Substitutions in a minibinder against an integron gene cassette protein

The target is an integron gene cassette protein from Rhodopirellula sallentina, or possibly one domain of it.

Target sequence: MGFEIFAMSDDAAALPTREEFLTPFGDAIKSDADGWMQLDFGGIPNSCDVSYSVDDSGFVRGFTVFRPVTSPLLWAAIFALIRDYQFFVMWPGDCAPVVGDSGTPLPQGLADDFGDAIVAQSENDLPRLIKES

Starting binder sequence: RILRLVDYYASRYPNITEEDIEEAMEIHKEENTEDLSDAQRAKDIVSILARIPAAKHNGDPRYLYGTMTKEEYLAEVLPDFDPDDPDYLASLNQ

This is the structural model for those sequences.
């Protein structure tokens, strides 16, 4: 139970297929019960869950990372997804959306509600922004 | 306005129903009163919605309650994480 990172996408976003979405997580995937995925990066303090959904066309339009662990492999996977595909991420609290590329399409009104998006330059920007927000 | 993010998030998850949204809003109202901006309220409601799969998977509606704040997460999960740690940075091959 805990803190979540919400990854969402604009309707215009270029998105991964399910297989492409799963690829960055690699061998950490221990189970996947219909989009409820359990990840293990080396035992219980390094385990977390990810939910995702696949649309009718076979693309992942959103995912949520529950209680993100400190494994660099997790942060690298999340960063790969936001850089290579056009997700934006948010988390609870007072923070702007985070993208992996300045060209990421964003829903109308998002910046008015939450501020201009921040472009992460590397995977370690993600936990840094969370700690600093 | 506040419902825009909630509706947007829910549209990414076909299993989230209108009843689920109403339940999440009630749980948010029960747990929070007047201290949050509209943007923070929207994120709080989304946080509750995100736990619906966990509550259903475990058969336990208590998963919708007891949301950990960002500060609690930082204290309990991330207190040992240092993004500037040389060993961590070396593992990223920077």
């Amino acid at each position: 139970m805990g803190f979540e990172i919400f990854a969402m996408s604009d309707d215009a976003a270029a998105l991964p297929t399910r297989e492409e979405f799963l690829t960055p997580f690699g061998d950490a995937i221990k189970s996947d019960a219909d989009g409820w995925m359990q990840l293990d990066f080396g035992g219980i303090p390094n385990s977390c869950d990810v939910s995702y959904s696949v649309d009718d066309s076979g693309f992942v339009r959103g995912f949520t990372v529950f209680r993100p662990v400190t494994s660099p492999l997790l942060w690298a996977a999340i960063f790969a997804l936001i850089r290579d595909y056009q997700f934006f991420v948010m988390w609870p609290g007072d923070c702007a959306p985070v993208v992996g590329d300045s060209g990421t399409p964003l829903p109308q009104g998002l910046a008015d509600d939450f501020g201009d998006a921040i472009v992460a330059q590397s995977e370690n920007d993600l936990p840094r922004l969370i700690k600093e927000s | 306005r506040i419902l825009r993010l909630v509706d947007y998030y829910a549209s990414r998850y076909p299993n989230i129903t209108e009843e689920d949204i109403e339940e999440a809003m009630e749980i948010h109202k029960e747990e929070n009163t007047e201290d949050l901006s509209d943007a923070q309220r929207a994120k709080d409601i989304v946080s509750i919605l995100a736990r619906i799969p966990a509550a259903k998977h475990n058969g336990d509606p208590r998963y919708l309650y007891g949301t950990m704040t960002k500060e609690e997460y930082l204290a309990e999960v991330l207190p040992d994480f240092d993004p500037d740690d040389p060993d961590y940075l070396a593992s990223l091959n920077q």

All structures and outcomes here are computed predictions, and none has been measured in an experiment.

What does I2P do at the start of the binder's first helix?

Prediction: It outperforms the starting design in silico and becomes the incumbent. Ile2 makes no lasting contact with the target, whereas Pro2 rests against target Asp113 and Phe114. Proline suits the first turn of a helix, and its compact ring probably adds a small nonpolar contact with Phe114.

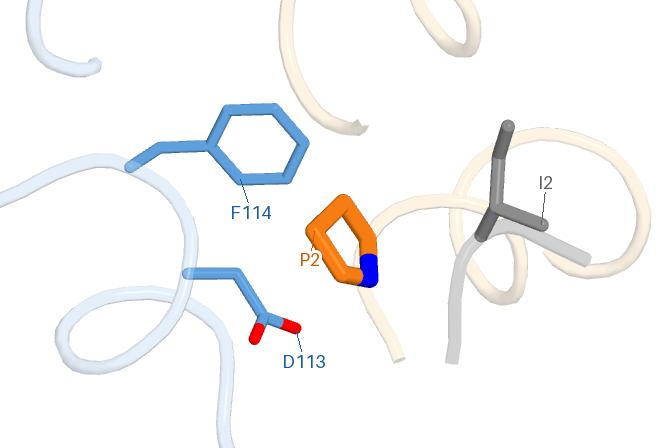
I2P beside target Asp113 and Phe114, with the old side chain gray, the new one orange and target residues blue. Dashes in these pictures mark polar contacts in a single prediction; some don't hold up in repeat predictions, and the text doesn't count them.

How does K70H, in the fifth helix, compare with the incumbent?

Prediction: It scores about level and is not kept. Like lysine, histidine touches target Phe3 and hydrogen-bonds to Ser133, though it gives up the bond to that residue's backbone and the contact with Ile130. Binder Leu74 picks up Ile130, which may help offset the loss.

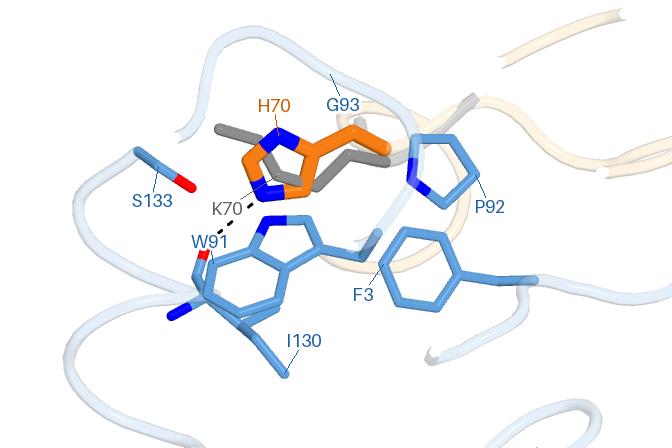
K70H with target Phe3, Ile130 and Ser133.

What follows from Y9N in the first helix?

Prediction: The modelled interaction gets much weaker. Tyr9 lies against target Phe6 and Met8 and hydrogen-bonds to Thr64, while Asn9 retains only Met8. Asparagine appears too short and polar to cover this nonpolar strand surface and also reach the threonine. Tyr9 stays.

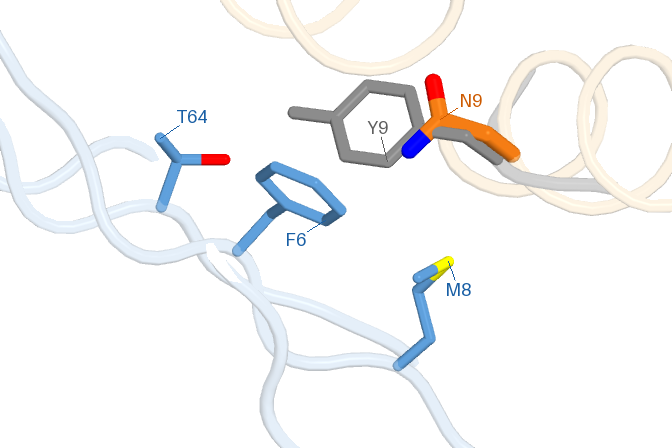
Y9N with target Phe6, Met8 and Thr64.

Does D82N, in the loop after the fifth helix, make a difference?

Prediction: Predicted affinity is essentially unchanged, and the incumbent stands. Asp82 only grazes target Lys131, and Asn82 has no consistent partner. The negative charge seems to contribute little, despite the nearby lysine.

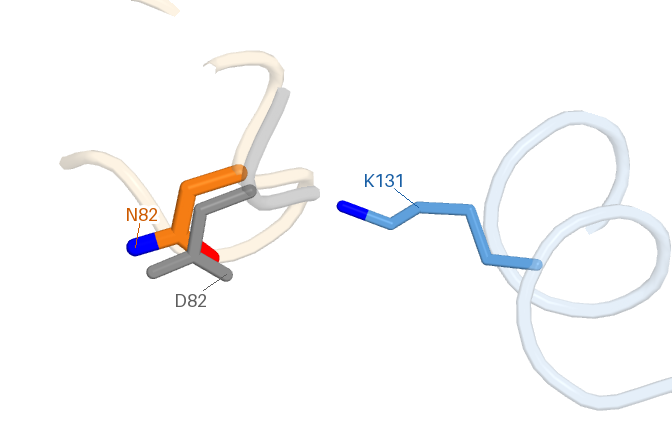
D82N beside target Lys131.

How does the combination Y8N + F81L + L92I fare?

Prediction: It underperforms the incumbent in silico and is dropped. In the first helix, Tyr8 contacts target Met8, Ser9, Phe88 and Pro107 and hydrogen-bonds to the backbone of Ser9 and Asp10; Asn8 merely brushes this patch. Loop residue Leu81 keeps target Pro127 and a backbone bond to Lys131 but loses Thr70. In the sixth helix, Ile92 retains target Pro72 and Glu123. Position 8 gives up the most, but the cost cannot be assigned to one substitution.

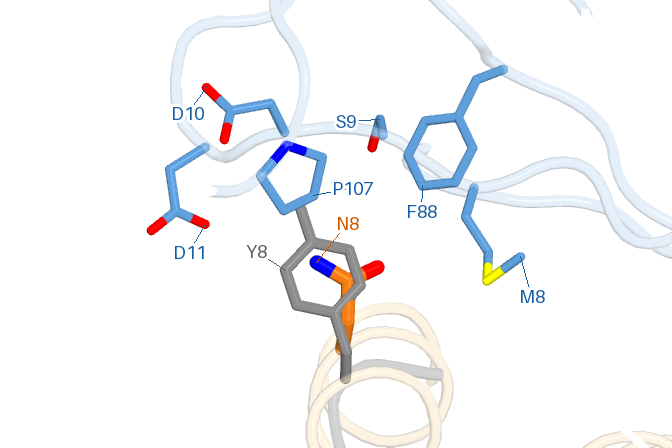
Y8N with target Met8, Ser9, Asp10, Phe88 and Pro107.

What happens with K43F in the third helix?

Prediction: The variant scores on a par with the incumbent, so lysine remains. Lys43 lays its carbon chain against target Met90, Pro92 and Phe114 and hydrogen-bonds to the backbone of Trp91, Gly93 and Cys95. Phenylalanine cannot make those bonds, but it keeps the packing and extends it to Phe6 and Trp91. Extra nonpolar contact plausibly compensates for the lost polar ones.

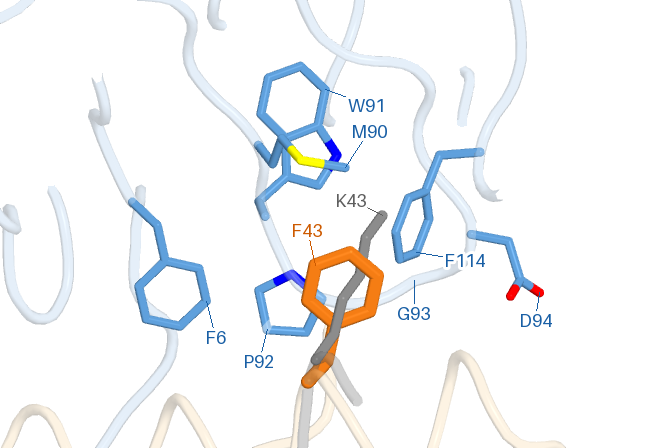
K43F with target Phe6, Met90, Trp91, Pro92, Gly93 and Phe114.

What is the effect of Y8L in the first helix?

Prediction: It is predicted to impair binding severely, and no reliable complex emerges. Leucine lacks the ring and hydroxyl with which Tyr8 spans target Met8, Phe88 and Pro107 and reaches the backbone of Ser9 and Asp10. Those losses may matter, but there is no dependable structure to confirm it. Tyr8 is retained.

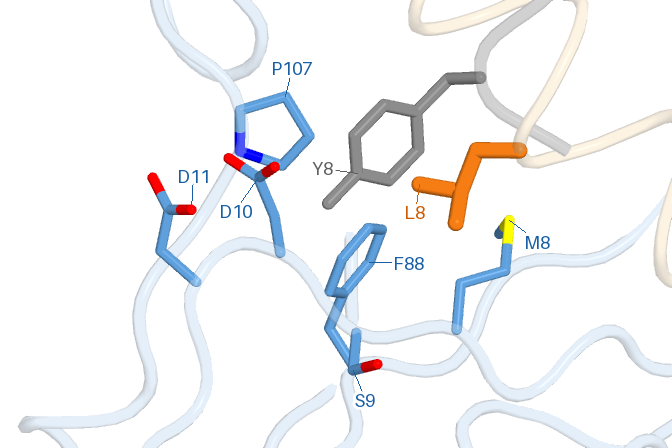
Y8L with target Met8, Ser9, Asp10, Phe88 and Pro107.

Where does R51E, in the third helix, leave the design?

Prediction: It scores far below the incumbent, with no trustworthy binding arrangement, and is discarded. Arg51 forms a salt bridge with target Glu4 and leans on Phe66. Glutamate would put one negative charge beside another, probably turning attraction into repulsion.

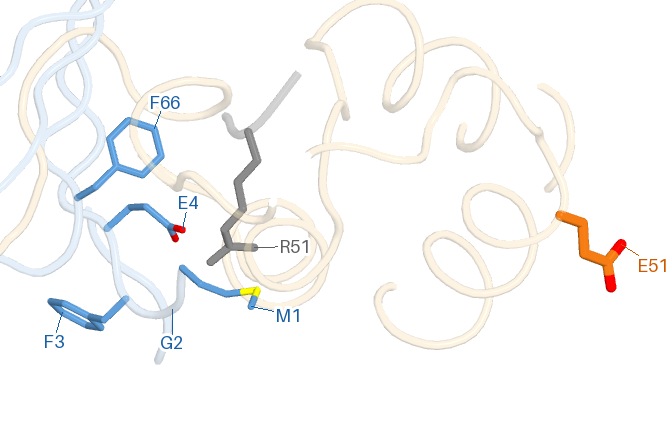
R51E, overlaid on the earlier design's pose, with target Glu4 and Phe66.

What does A54W change further along that helix?

Prediction: The modelled interaction is about as strong as before, and alanine stays. Both Ala54 and Trp54 touch target Trp36. The large ring finds no additional partner, suggesting that bulk is tolerated here without being useful.

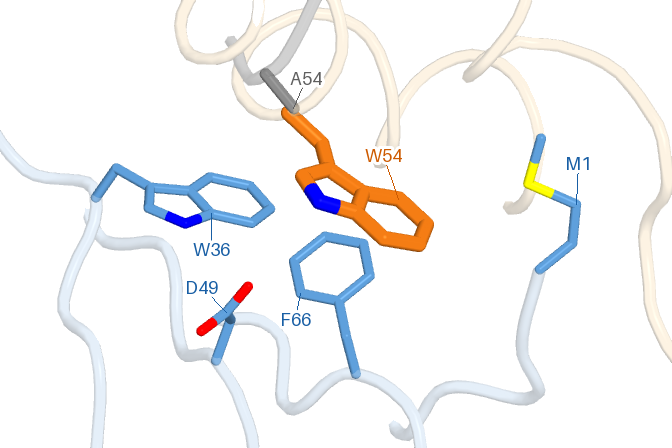
A54W with target Trp36 and Phe66.

What comes of Y9D + T67S + Y88I?

Prediction: The set underperforms badly in silico, yields no credible complex and is set aside. In the incumbent, Tyr9 engages target Phe6, Met8 and Thr64, loop residue Thr67 skims target Gly2, and Tyr88 in the sixth helix rests on target Pro72. Given the Y9N result, a short, charged aspartate at position 9 is a likely cause, though the other substitutions may contribute.

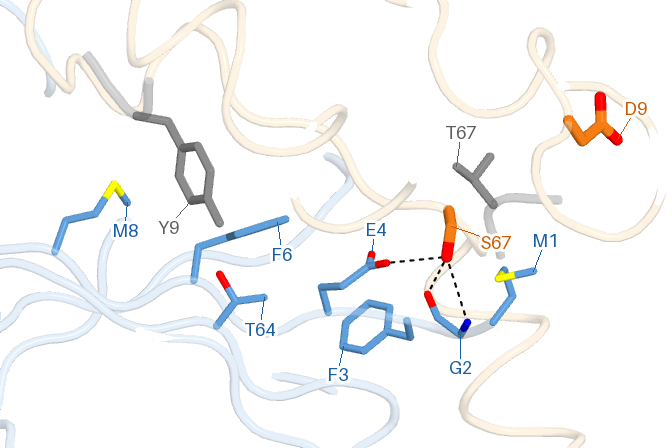
T67S and Y9D with target Gly2, Phe6, Met8 and Thr64.

How does the design respond to Y8F?

Prediction: Predicted affinity is far lower, and the binder's placement becomes uncertain. Phenylalanine keeps the ring and removes only the hydroxyl, which points to the hydrogen bonds with the backbone of target Ser9 and Asp10 as important in this incumbent. A ring alone seems insufficient, and tyrosine stays.

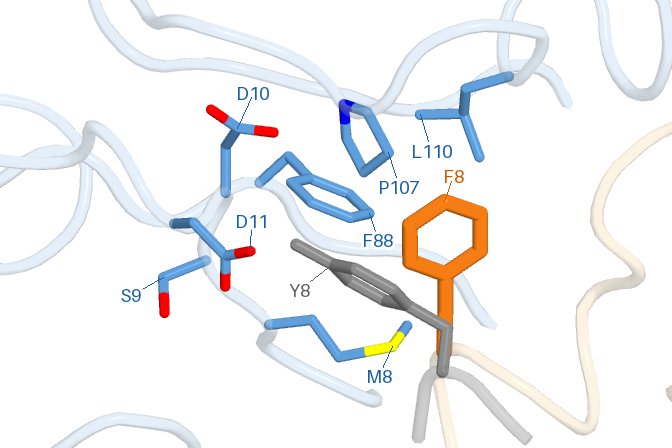
Y8F, overlaid on the earlier design's pose, with target Met8, Ser9, Asp10, Phe88 and Pro107.

What does L92I do on its own?

Prediction: It scores much the same as the incumbent and is not adopted. Leu92 touches target Pro72 and Glu123, while Ile92 keeps only Pro72. This suggests that the earlier decline with Y8N + F81L + L92I came from one or both of the other substitutions.

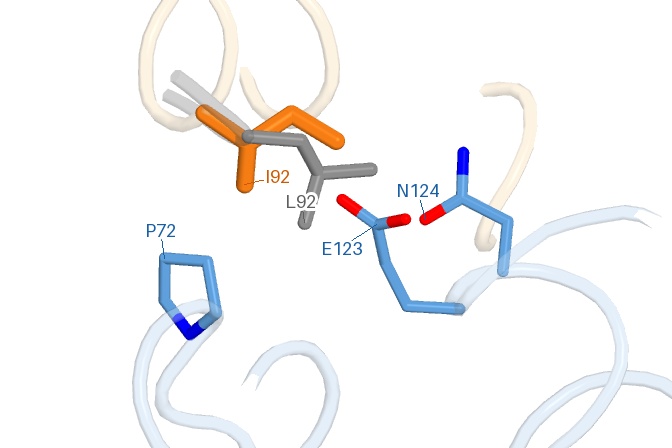
L92I with target Pro72 and Glu123.

How does P53H, within the third helix, turn out?

Prediction: It is predicted to improve binding and becomes the incumbent. Pro53 touches target Trp36, yet His53 has no stable contact, so the benefit looks indirect. Binder Ala54 now reaches target Phe66, and binder His57 meets target Asp34 and hydrogen-bonds to the backbone of Ala33, although binder Lys43 loses its bond to target Trp91. Proline disrupts backbone hydrogen bonding inside a helix, and removing it may let these neighbors settle closer to the target.

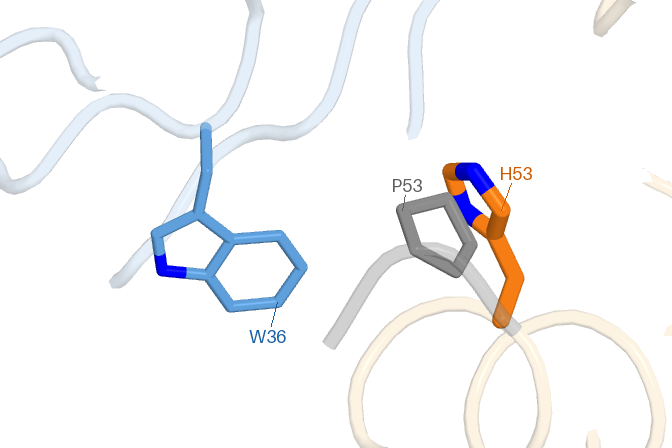
P53H beside target Trp36.

What is the result of K43G + K70H + L89F?

Prediction: The modelled interaction gets far weaker, with no convincing complex, so the incumbent stands. Glycine removes the side chain that contacts target Met90, Pro92 and Phe114 and bonds to the backbone of Gly93 and Cys95. K70H, which alters the contact with target Phe3 and Ser133, was neutral earlier, and Leu89 in the sixth helix hardly reaches target Asn124. Position 43 is the main suspect, but this trial does not isolate it.

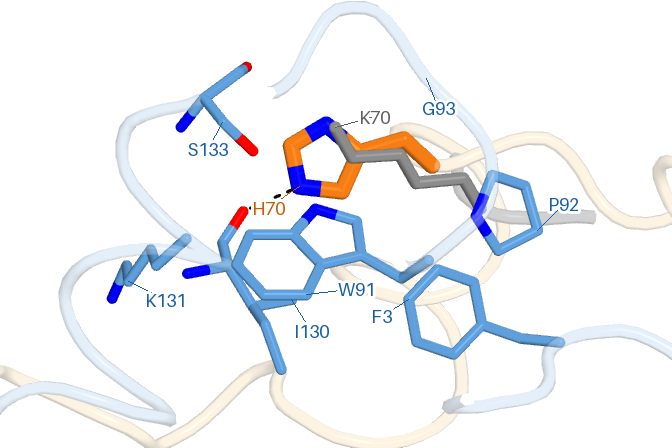
K70H with target Phe3, Ile130, Lys131 and Ser133.

And what about K43G alone?

Prediction: It scores far below the incumbent, again without a reliable complex, and is dropped. This substitution is therefore enough to account for the previous result. Since phenylalanine was tolerated, the site seems to need a substantial side chain against target Met90, Pro92 and Phe114 more than a positive charge. Glycine may also loosen the helix.

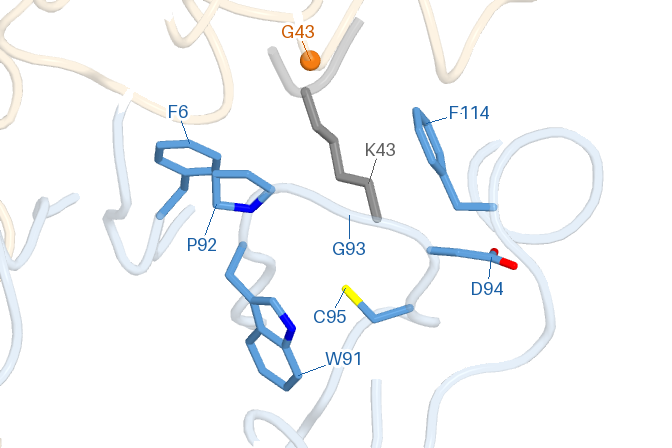
K43G, overlaid on the earlier design's pose, with target Pro92, Gly93, Cys95 and Phe114.

What does L92E bring to the sixth helix?

Prediction: Predicted affinity holds roughly steady, and leucine remains. Glu92 leaves target Pro72 and Glu123 and only skirts Ser122, while binder Val77 and Leu78 gain contacts with target Arg67 and Pro127, respectively. With both isoleucine and glutamate tolerated, position 92 looks peripheral.

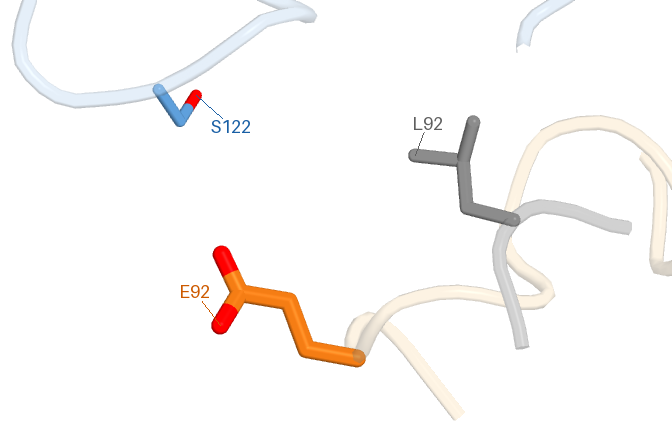
L92E beside target Ser122, with the old binder overlaid on the new pose.

How does Y8I + H57Y + S91V compare?

Prediction: It performs about equally in silico and is not carried forward. Ile8 keeps target Met8 and Pro107 but loses Phe88 and the hydrogen bonds. In the third helix, Tyr57 still touches target Trp36 and bonds to the backbone of Asp34 as well as Ala33. In the sixth, Val91 sits against target Pro72 and Leu73, where serine scarcely reached Pro72. These gains, or the P53H now present, may offset the loss of tyrosine. The contacts do not settle why isoleucine is tolerated when leucine and phenylalanine were not, but the Tyr8 hydroxyl is evidently not always required.

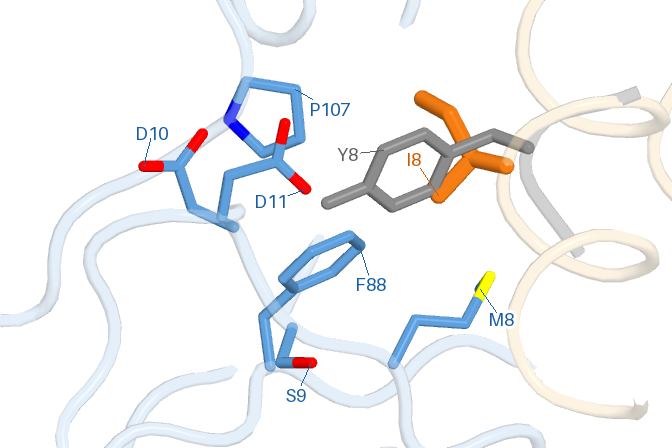
Y8I with target Met8, Ser9, Asp10, Phe88 and Pro107.

What happens with S47D in the middle of the third helix?

Prediction: It is predicted to impair binding greatly, so serine stays. Ser47 hydrogen-bonds to target Glu4 and the backbone of Gly2, and lies against Phe6. Asp47 loses all of these and touches Pro92 instead. As with R51E, a negative charge near target Glu4 is the likely problem, and aspartate cannot donate hydrogen bonds as serine does.

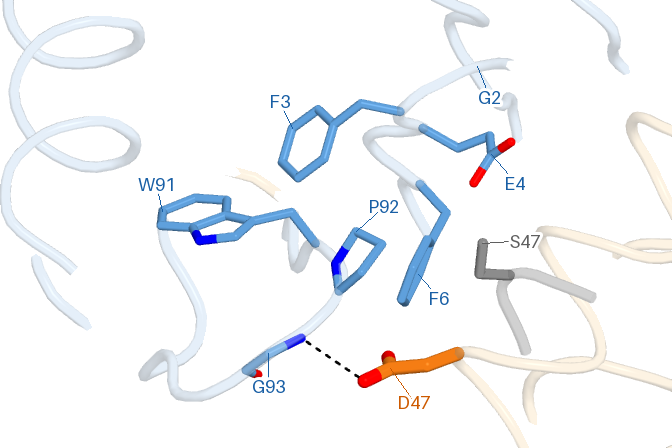
S47D with target Gly2, Glu4, Phe6 and Pro92.

What does R12V + T67G + Y88W do?

Prediction: It outperforms the incumbent by a wide margin in silico and replaces it. In the first helix, Val12 gives up arginine's salt bridge to target Asp11 and hydrogen bond to Ser9, but also removes a positive charge close to target Arg61. It keeps the backbone bond to Ser53 and nestles against Arg61 and Gly62. Gly67 loses threonine's contacts with target Met1, while neighboring binder Gly66 gains a backbone hydrogen bond to target Gly2. Trp88 keeps tyrosine's contact with target Pro72, adds Trp75 and Asn124, and bonds to the backbone of Thr70. Binder Tyr8, meanwhile, loses target Met8 and Ser9. Less repulsion, a more adaptable loop and wider aromatic packing could all help, but none was tested alone.

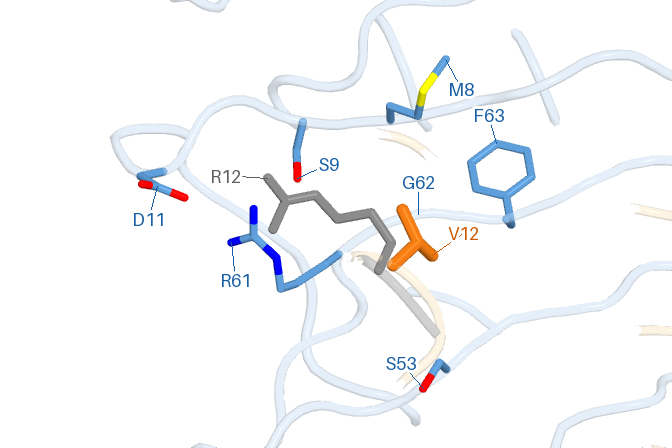
R12V with target Ser9, Asp11, Ser53, Arg61 and Gly62.

The best design overall carries I2P + R12V + P53H + T67G + Y88W. It scores far above the starting binder, and its interface is predicted with confidence.

Final binder sequence: RPLRLVDYYASVYPNITEEDIEEAMEIHKEENTEDLSDAQRAKDIVSILARIHAAKHNGDPRYLYGGMTKEEYLAEVLPDFDPDDPDWLASLNQ

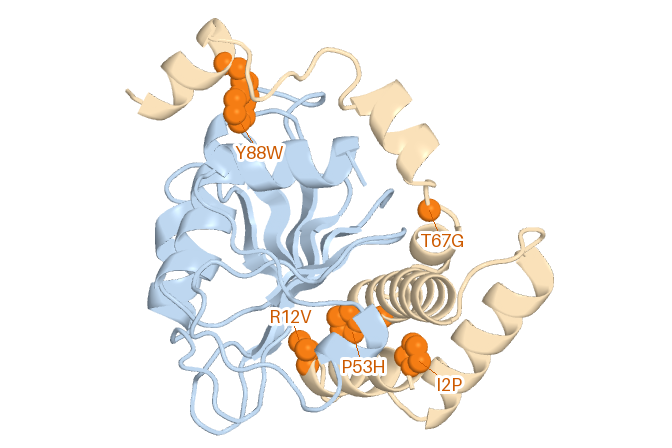
The final complex, with the target pale blue, the binder pale orange and side chains that differ from the start as orange spheres.

What does this target want from a binder?

The predictions favor covering the nonpolar surface formed by target Phe6, Met8, Met90 and Phe114. Binder Pro2, Leu5, Tyr9 and Lys43 share this job. Position 9 favors tyrosine, which both packs and reaches target Thr64, and position 43 needs a large side chain, either lysine or phenylalanine. Near target Glu4, the predictions favor a small hydrogen-bond donor at binder position 47 and a positive charge at 51. Tyrosine is the safest choice at position 8, although its role depends on the rest of the design.

Around this core, the predictions favor histidine over proline at binder position 53 and, as a set, valine at 12, glycine at 67 and tryptophan at 88. Positions 54, 70, 82 and 92 tolerate the substitutions tried. The changes to avoid are acidic residues facing target Glu4, short polar residues at binder position 9, glycine at 43, and leucine or phenylalanine at 8.